The target is the polymer-forming cytoskeletal protein of the bacterium Chitinophaga; the sequence shown may be one domain of it.

Target sequence: MLPLKDLIKKAFGKDMFLIPGQVSVQGAIESTIPGRIDGNVRGDVRTEGTLVIGKTATIRGNIYATDLEAFGKVYGDVFVSNKAVISNKAYIRGDVTALILEVEQDAVIEGAIRKHPTEADDVIPPPAEEDEVKPAPEEDEEKASSWF

The site lies near the target's N-terminus. A short helix offers Leu4, Leu7, Ile8, Lys10 and Ala11, and a loop through Lys14 and Met16 leads into a strand holding Phe17, Leu18 and Ile19. After a turn at Pro20 to Gln22, a second strand runs from Val23 to Gln26, and a third carries Ile29, Glu30 and Ser31. Most of this surface is apolar, with exposed strand backbone and an acidic spot at Glu30.

The binder is an 80-residue minibinder. Its strands 4 and 5 supply much of the contact, helped by apolar side chains from strands 1 to 3.

Starting design: DELDAEFERVVAEVEAEGFEVVDALAYDDPDLAFRMALFRRLRPGPDGDYLLVVLIRNGDEIPVSMSPLKDPVTLTLAPQ

This is the structural model for those sequences.
């Protein structure tokens, strides 16, 4: 009988979680390994690695990952510490926080896009022509550049 | 069949490591065939452990995915 460690090596040659299509999961998925979801999830999904949300997947909850490739649907907020790729035909209804965000043609995000919290506060360029420094100013980046 | 035999073998191996099956699913379709089980550790510690195991047919191979989980989940199949 193989030890559990050897059984994992036999599987995919690496640790990865998988939720196949046709499976519905209710509850939080919290893991330290990368994963792929092709089924449906009602609950939050958290991993310390790369998460792939397949085109048949629907996630109703928040997502926390290091890297994300989303091909399916997400109803919740997305928190990615590095890079998020929202592939064509993907749909996200919620806010997306990432260090690097790539949105492919025909992808839809219905929510705010935010910089990762560890970056300097430079989401709003300082050279707002009509605003004070901190309130959410309305400004064009072209005018912002010319003032600072 | 081969998928069922491999699943029974994997379940036995995981149970021998001190886990018990708490839920299992099976699905068969020309384009998708898998077996999966949620296991719980028999001797709970302060943080109890769960393991999610999936066997999925890929051509002539049946790769196995094993995933530790912090909390239990409920697994169902989509209705036809």
């Amino acid at each position: 009988m193989l030890p559990l460690k050897d059984l994992i090596k036999k599987a995919f040659g690496k640790d990865m979680f998988l939720i196949p299509g046709q499976v519905s999961v209710q509850g939080a998925i919290e893991s330290t390994i990368p994963g792929r979801i092709d089924g449906n999830v009602r609950g939050d999904v958290r991993t310390e690695g790369t998460l792939v949300i397949g085109k048949t997947a629907t996630i109703r909850g928040n997502i926390y990952a290091t890297d994300l490739e989303a091909f399916g649907k997400v109803y919740g907020d997305v928190f990615v510490s590095n890079k998020a790729v929202i592939s064509n035909k993907a749909y996200i209804r919620g806010d997306v926080t990432a260090l690097i965000l790539e949105v492919e043609q025909d992808a839809v995000i219905e929510g705010a896009i935010r910089k990762h919290p560890t970056e300097a506060d430079d989401v709003i360029p300082p050279p707002a022509e009509e605003d004070e420094v901190k309130p959410a100013p309305e400004e064009d980046e072209e005018k912002a550049s010319s003032w600072f | 069949d081969e998928l069922d035999a491999e699943f029974e073998r994997v379940v036995a191996e995981v149970e021998a490591e001190g886990f018990e099956v708490v839920d299992a699913l099976a699905y068969d379709d020309p384009d998708l065939a898998f077996r999966m089980a949620l296991f719980r550790r028999l001797r709970p510690g302060p943080d109890g452990d769960y393991l999610l195991v999936v066997l999925i047919r890929n051509g002539d191979e049946i790769p196995v995915s094993m995933s530790p989980l912090k909390d239990p989940v409920t697994l169902t199949l989509a209705p036809q």

Every structure here is a model, and whether a mutation helps, hurts or changes nothing is likewise a computed judgement, not a measurement. Each trial is compared with the working design, the best one so far.

### Trial 1: Val64→Phe with Pro68→Leu

Both mutations fall in binder strand 4. Val64 packs against target Ala11, while Pro68 lies at the edge of contact with target Glu30, Ser31 and Ile33. The pair ranks far worse, and the working design stays as it was. The model no longer places either new side chain reliably, so there are no new contacts to interpret. Phe may be too bulky beside Ala11, but the trial cannot separate its effect from that of Leu68.

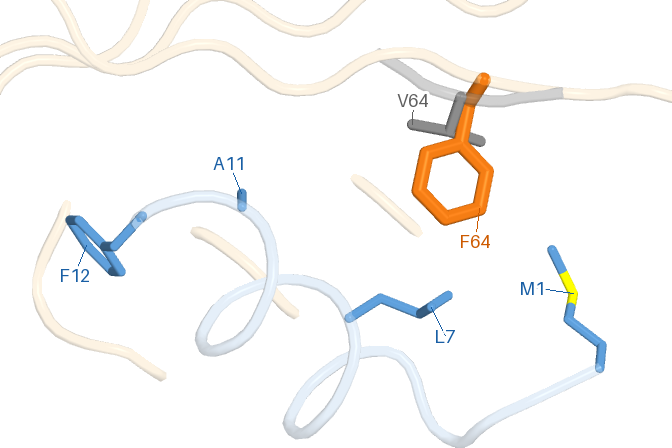
Val64→Phe in close-up, with the old side chain gray, the new one orange, and target residues Met1, Leu7, Ala11 and Phe12 blue. Dashes in these pictures mark polar contacts in a single prediction; a bond that most other predictions lack is treated as absent in the text.

### Trial 2: Tyr27→Met

Tyr27, in binder strand 1, rests on target Gln22. Its replacement by Met is predicted to be neutral, and it is not carried forward. Met27 still covers Gln22. Elsewhere, binder Arg9 gains contact with target Met1, and Val14 and Glu17 reach Leu4, while Val64 loses Ala11. Met is also long and largely apolar, which probably lets it stand in for Tyr here.

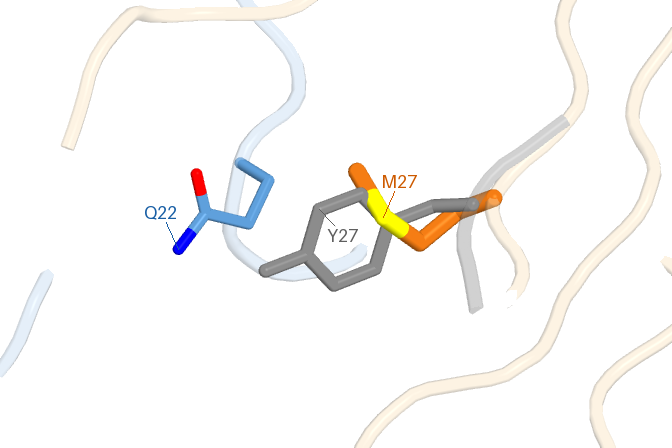
Tyr27→Met beside target Gln22.

### Trial 3: Leu69→Arg

Leu69 sits in binder strand 4, only grazing target Ile29 and Glu30. With Arg in its place, the design is predicted to bind far more weakly, so Leu69 stays. The variant has no dependable modelled placement at the site. The likely problem is a charged side chain where an apolar one had been; having acidic Glu30 nearby does not rescue it.

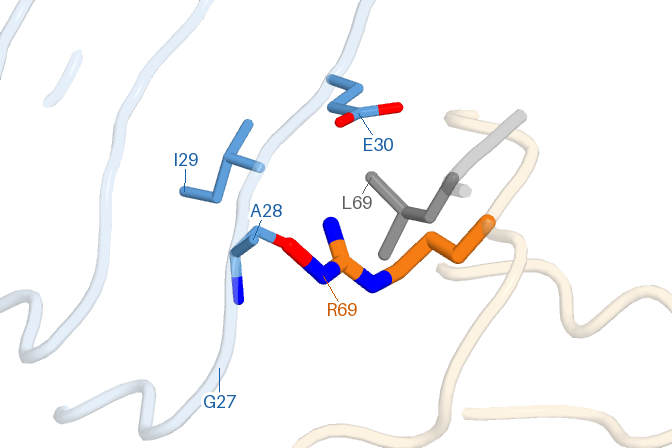
Leu69→Arg, drawn with target residues Gly27, Ala28, Ile29 and Glu30.

### Trial 4: Ala78→Ile

Ala78 follows binder strand 5. It pairs backbone to backbone with target Gln22 and packs on the same residue. The mutation to Ile is predicted to be beneficial, and it is carried into the working design. The backbone pairing survives, and the larger side chain now also packs on target Val23 and Asn40. Added apolar surface against Val23 is a plausible reason for the gain.

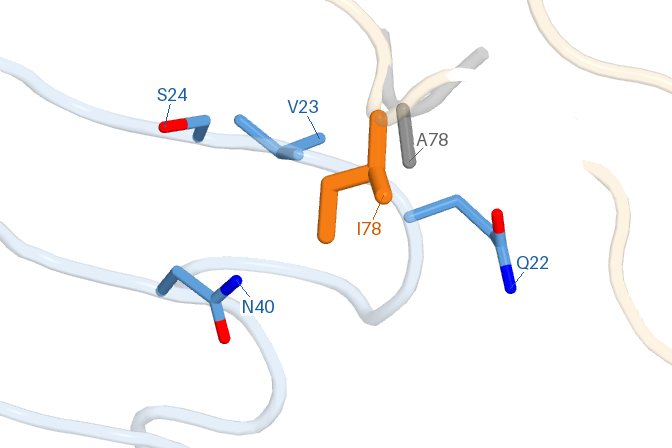
Ala78→Ile near target residues Gln22, Val23, Ser24 and Asn40.

### Trial 5: Leu25→Arg with Thr74→Gln

Leu25, in binder strand 1, packs on target Val23. Thr74, in strand 5, pairs through its backbone with target Gln26. Together the mutations are expected to hurt, and neither is kept. Arg25 finds no lasting contact, whereas Gln74 retains the backbone pairing. Binder Ser65 gains Phe17 and Val73 gains Gln26, but Ser67 loses Phe17, Pro68 loses its backbone hydrogen bond to Ser31, and Lys70 no longer packs on Glu30. Charge replacing an apolar side chain at Val23 is the likelier cause, though the two mutations are not tested apart.

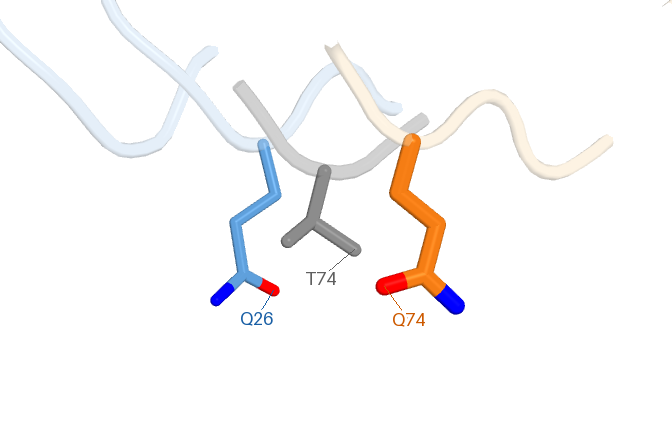
Thr74→Gln alongside target Gln26.

### Trial 6: Thr76→Ser

Thr76, also in binder strand 5, makes a backbone-to-backbone hydrogen bond with target Ser24. Changing it to Ser leaves the predicted ranking about level, and the working design keeps Thr. The pairing with Ser24 is intact, while binder Phe19 picks up Leu4 and Leu69 picks up Ile29. Since the contact here runs through the backbone, a slightly smaller side chain probably matters little.

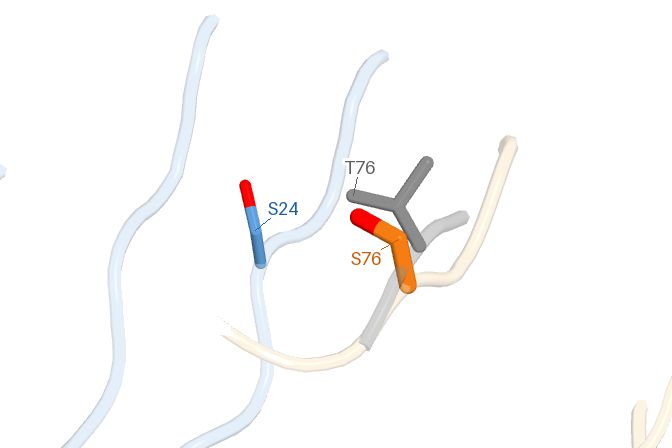
Thr76→Ser next to target Ser24.

### Trial 7: Tyr27→Val with Met36→Glu

Tyr27 covers target Gln22, and Met36, in binder strand 2, packs on target Pro20 and Val23. With both replaced, the modelled interaction gets much weaker, and the working design is unchanged. Val27 makes only slight contact with Gln22, and Glu36 only skims Leu18, Ile19, Pro20 and Val23. New hydrogen bonds appear from binder Asp29 to Gln22, and from the side chains of Ser67 and Thr76 to the backbones of Phe17 and Ser24, but Ile56 loses Leu18. An acidic group in this apolar patch is the probable main fault, although the shorter Val27 may contribute.

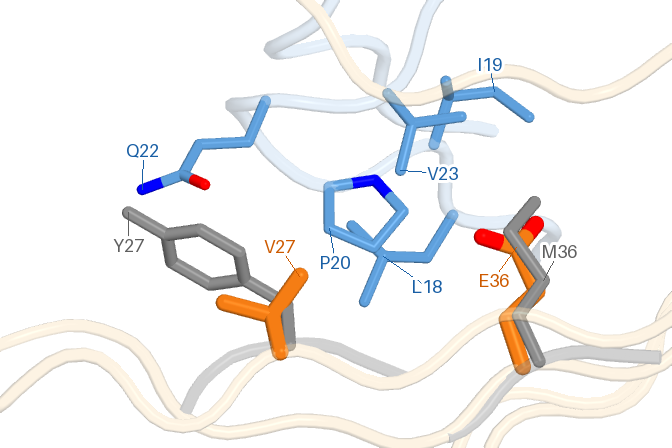
Tyr27→Val and Met36→Glu, with target residues Leu18, Ile19, Pro20, Gln22 and Val23.

### Trial 8: Glu13→Tyr with Val64→Ala

Glu13, in the binder's helix 1, has no lasting contact with the target. In the current working design, Val64 lies only loosely against target Ala11 and Phe12. This pair is predicted to be strongly deleterious and is dropped. Neither new residue has a trustworthy modelled position, so the contacts do not explain the drop, nor do they show which mutation is responsible.

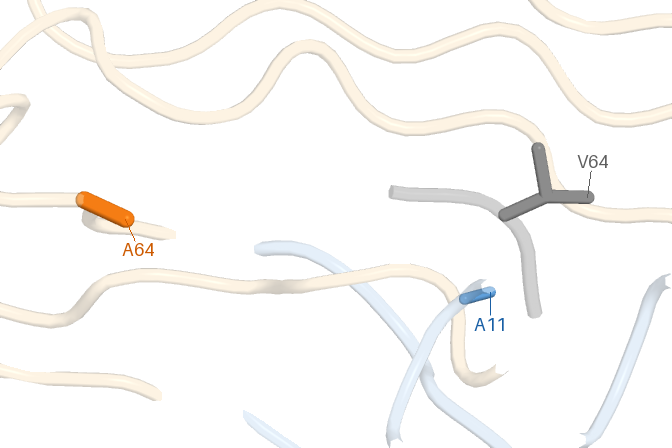
Val64→Ala near target Ala11, with the variant laid onto the earlier design's pose.

### Trial 9: Ser67→Ala

Ser67, in binder strand 4, packs on target Phe17. Trading it for Ala is predicted to strengthen binding, so Ala67 joins Ile78 in the working design. Ala67 keeps Phe17 and adds Ile33, and neighbouring Pro68 also comes to pack on Ile33. Removing a polar hydroxyl beside these two apolar residues likely suits the site.

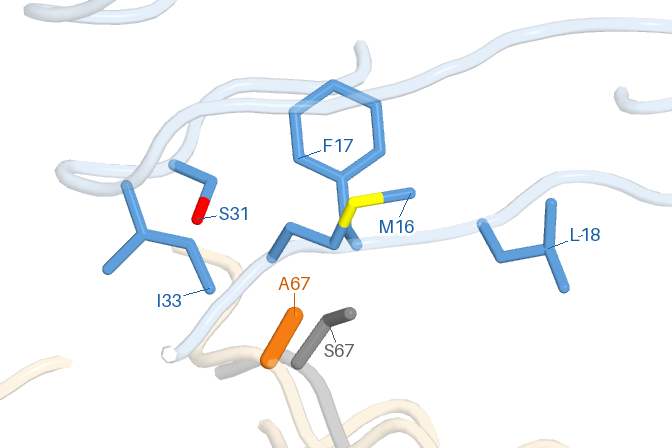
Ser67→Ala among target residues Met16, Phe17, Leu18, Ser31 and Ile33.

### Trial 10: Glu13→Lys

Glu13 now makes slight contact with target Leu7. Its charge reversal to Lys is predicted to be neutral, and Glu is retained. Lys13 has no steady partner on the target. With so little contact before or after, the charge at this position probably counts for little.

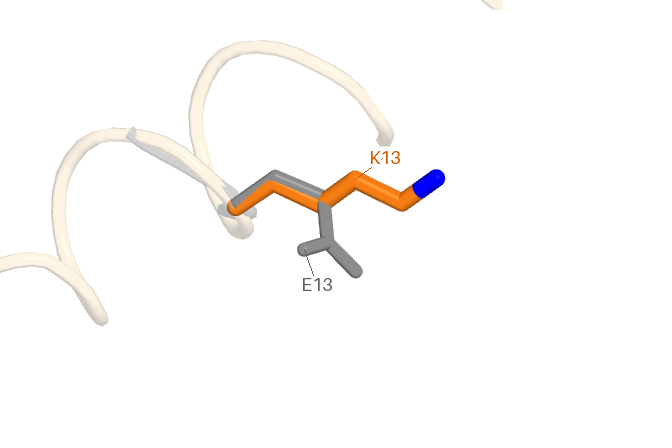
Glu13→Lys, with the old binder laid onto the new pose and no target residue close enough to be drawn.

### Trial 11: Pro63→Met with Ile78→Val

Pro63, in a binder loop, touches nothing steadily. Ile78 pairs with the backbone of target Gln22 and packs on Gln22, Val23, Ser24 and Asn40. The double mutant ranks worse, leaving the working design in place. Met63 remains without a target contact. Val78 keeps the backbone pairing and its packing on Gln22 and Ser24, but loses Val23 and Asn40; binder Leu32 also loses Gln22, and Val54 loses Pro20. The smaller side chain at 78 is a reasonable explanation, but a contribution from Met63 cannot be excluded.

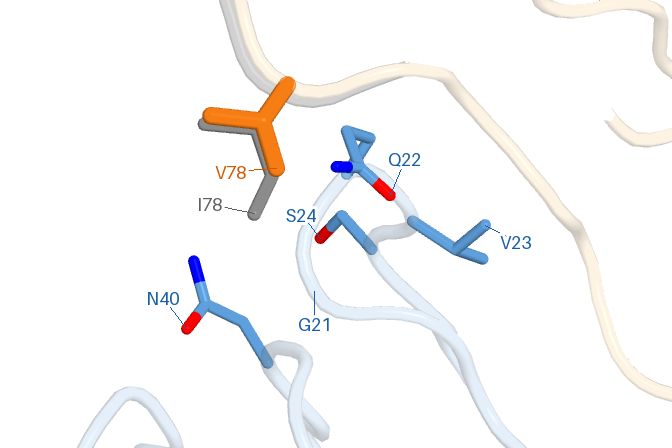
Ile78→Val against target residues Gly21, Gln22, Val23, Ser24 and Asn40.

### Trial 12: Leu69→Lys

Leu69 lies in light contact with target Ile29, Glu30 and Ser31. Substituting Lys is predicted to weaken binding severely, and Leu is kept. The Lys69 side chain does gain a hydrogen bond to the backbone of Ala28. Yet Ala67 loses Ile33, Pro68 loses its backbone hydrogen bond to Ser31, and Lys70 loses its backbone pairing with Glu30. As with Arg, charge in place of an apolar side chain is the likely cost.

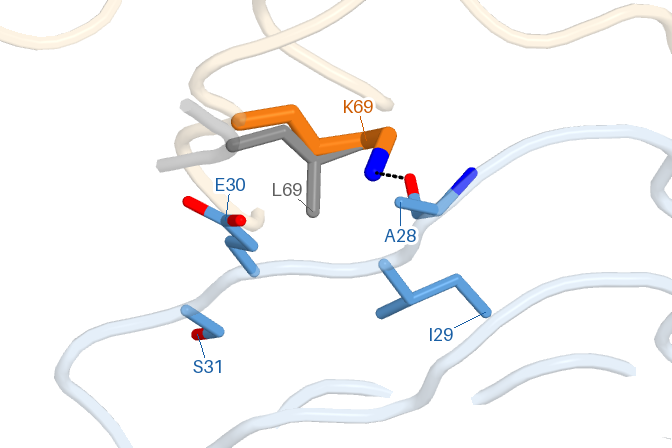
Leu69→Lys near target residues Ala28, Ile29, Glu30 and Ser31.

### Trial 13: Thr74→Tyr

Thr74 pairs backbone to backbone with target Gln26. Tyr at this position makes no real difference to the predicted ranking, and the working design retains Thr. The same pairing persists, with no new side-chain contact. The backbone seems to do the work here, which would explain why a much larger side chain is tolerated.

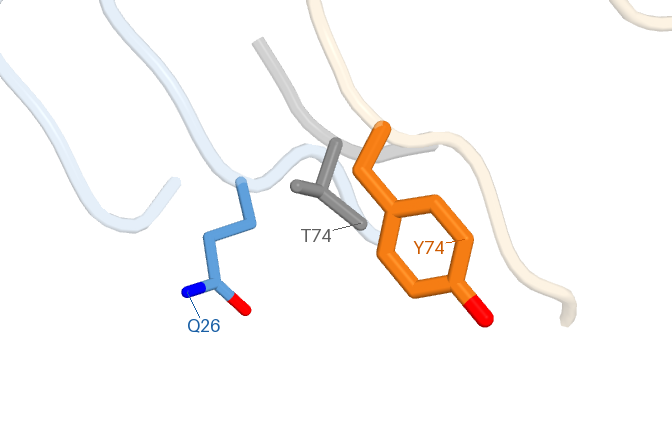
Thr74→Tyr beside target Gln26.

### Trial 14: Ser65→Phe with Asp71→His

Ser65, in binder strand 4, packs on target Phe12, and its side chain hydrogen-bonds to the backbone of Met16. Asp71, in the following loop, places a negative charge close to target Glu30. The combination is expected to help, and both mutations enter the working design. Phe65 gives up the old contacts for packing on Lys14, Met16 and Leu18, while His71 forms a hydrogen bond to Glu30. Greater apolar surface and relief of like charges could each contribute; their shares remain unknown.

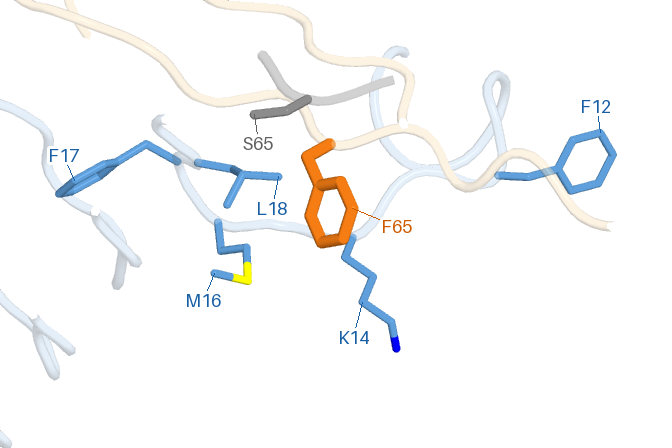
Ser65→Phe with target residues Phe12, Lys14, Met16, Phe17 and Leu18.

### Trial 15: Met66→Ser

Met66, in binder strand 4, packs on target Ile8 and Ala11 and pairs through its backbone with Lys14. Shortening it to Ser is predicted to be neutral, so Met stays. Ser66 leaves Ile8 and Ala11 for Phe12, and its backbone pairs with both Lys14 and Met16. Binder Val14 and Val64 also gain Phe12, and Phe19 gains Leu4. These gains may offset the lost apolar bulk.

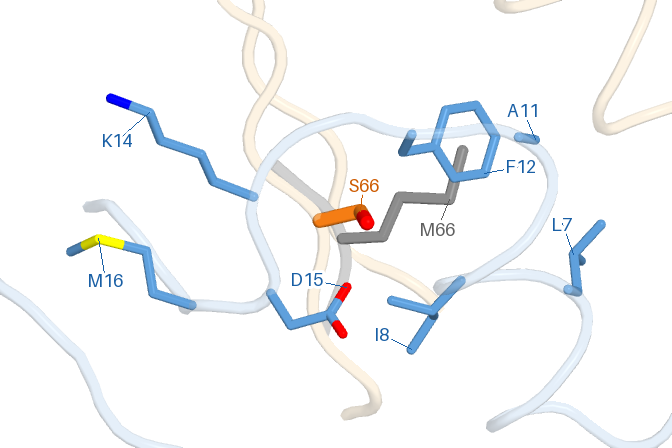
Met66→Ser around target residues Leu7, Ile8, Ala11, Phe12, Lys14, Asp15 and Met16.

### Trial 16: Glu13→Tyr with Leu51→Tyr

Glu13 lightly touches target Leu7 and Lys10, and Leu51, in binder strand 3, packs on target Leu4. With Tyr at both positions, the design ranks far worse, and neither mutation is adopted. Neither Tyr holds a steady contact. Binder Phe34 gains Gln22 and Leu55 gains Leu18 and Pro20, but Val54 loses Leu18 and Phe65 loses Lys14. Loss of the apolar Leu51 contact with Leu4 is a plausible cause, though Tyr13 may share the blame.

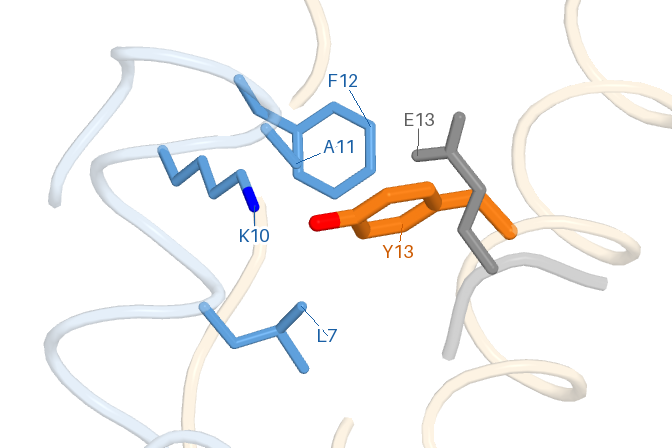
Glu13→Tyr with target residues Leu7, Lys10, Ala11 and Phe12.

### The design that results

The best design is the working design from Trial 14, carrying Ser65→Phe, Ser67→Ala, Asp71→His and Ala78→Ile. It is predicted to rank far better than the start.

Final design: DELDAEFERVVAEVEAEGFEVVDALAYDDPDLAFRMALFRRLRPGPDGDYLLVVLIRNGDEIPVFMAPLKHPVTLTLIPQ

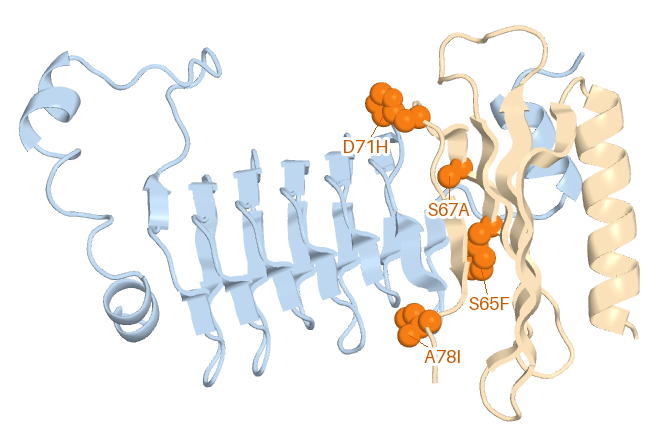
The whole final complex, with the target pale blue, the binder pale orange, and the side chains that differ from the start shown as orange spheres.

### What this target wants from a binder

The predictions favor a binder that pairs with the target's exposed strand backbone and covers the apolar surface around it. In strand 5, the backbones of residues 74 and 76 pair with target Gln26 and Ser24. Their side chains look forgiving: Tyr74 and Ser76 are each neutral alone. Just beyond, position 78 favors Ile, which reaches Val23 and Asn40; Ala ranks lower, and Val does too, though only tested alongside Met63.

In strand 4, small, apolar Ala67 suits Phe17 and Ile33 better than Ser. Phe65 covers Lys14, Met16 and Leu18, and His71 meets acidic Glu30 without the like charge of Asp, but those two are supported only as a pair. Leu69 deserves particular care: both Arg and Lys there are strongly unfavorable, despite Glu30 nearby. Val64 is best left alone for now, since both pairs that change it fare badly, without proving it the cause.

On strands 1 to 3, the safer choice is to keep Leu25 and Met36 facing Val23, and Leu51 facing Leu4. Charge at 25 or 36, or Tyr at 51, appears only in losing pairs, so the warning is sensible but not isolated. Positions 27 and 66 are more tolerant, accepting Met and Ser respectively. Lys is neutral at 13, whereas Tyr13 occurs in two poor pairs and remains suspect. Above all, the predictions advise against putting charge where the binder meets this apolar surface, and against expecting one new hydrogen bond to repay the loss of well-placed packing.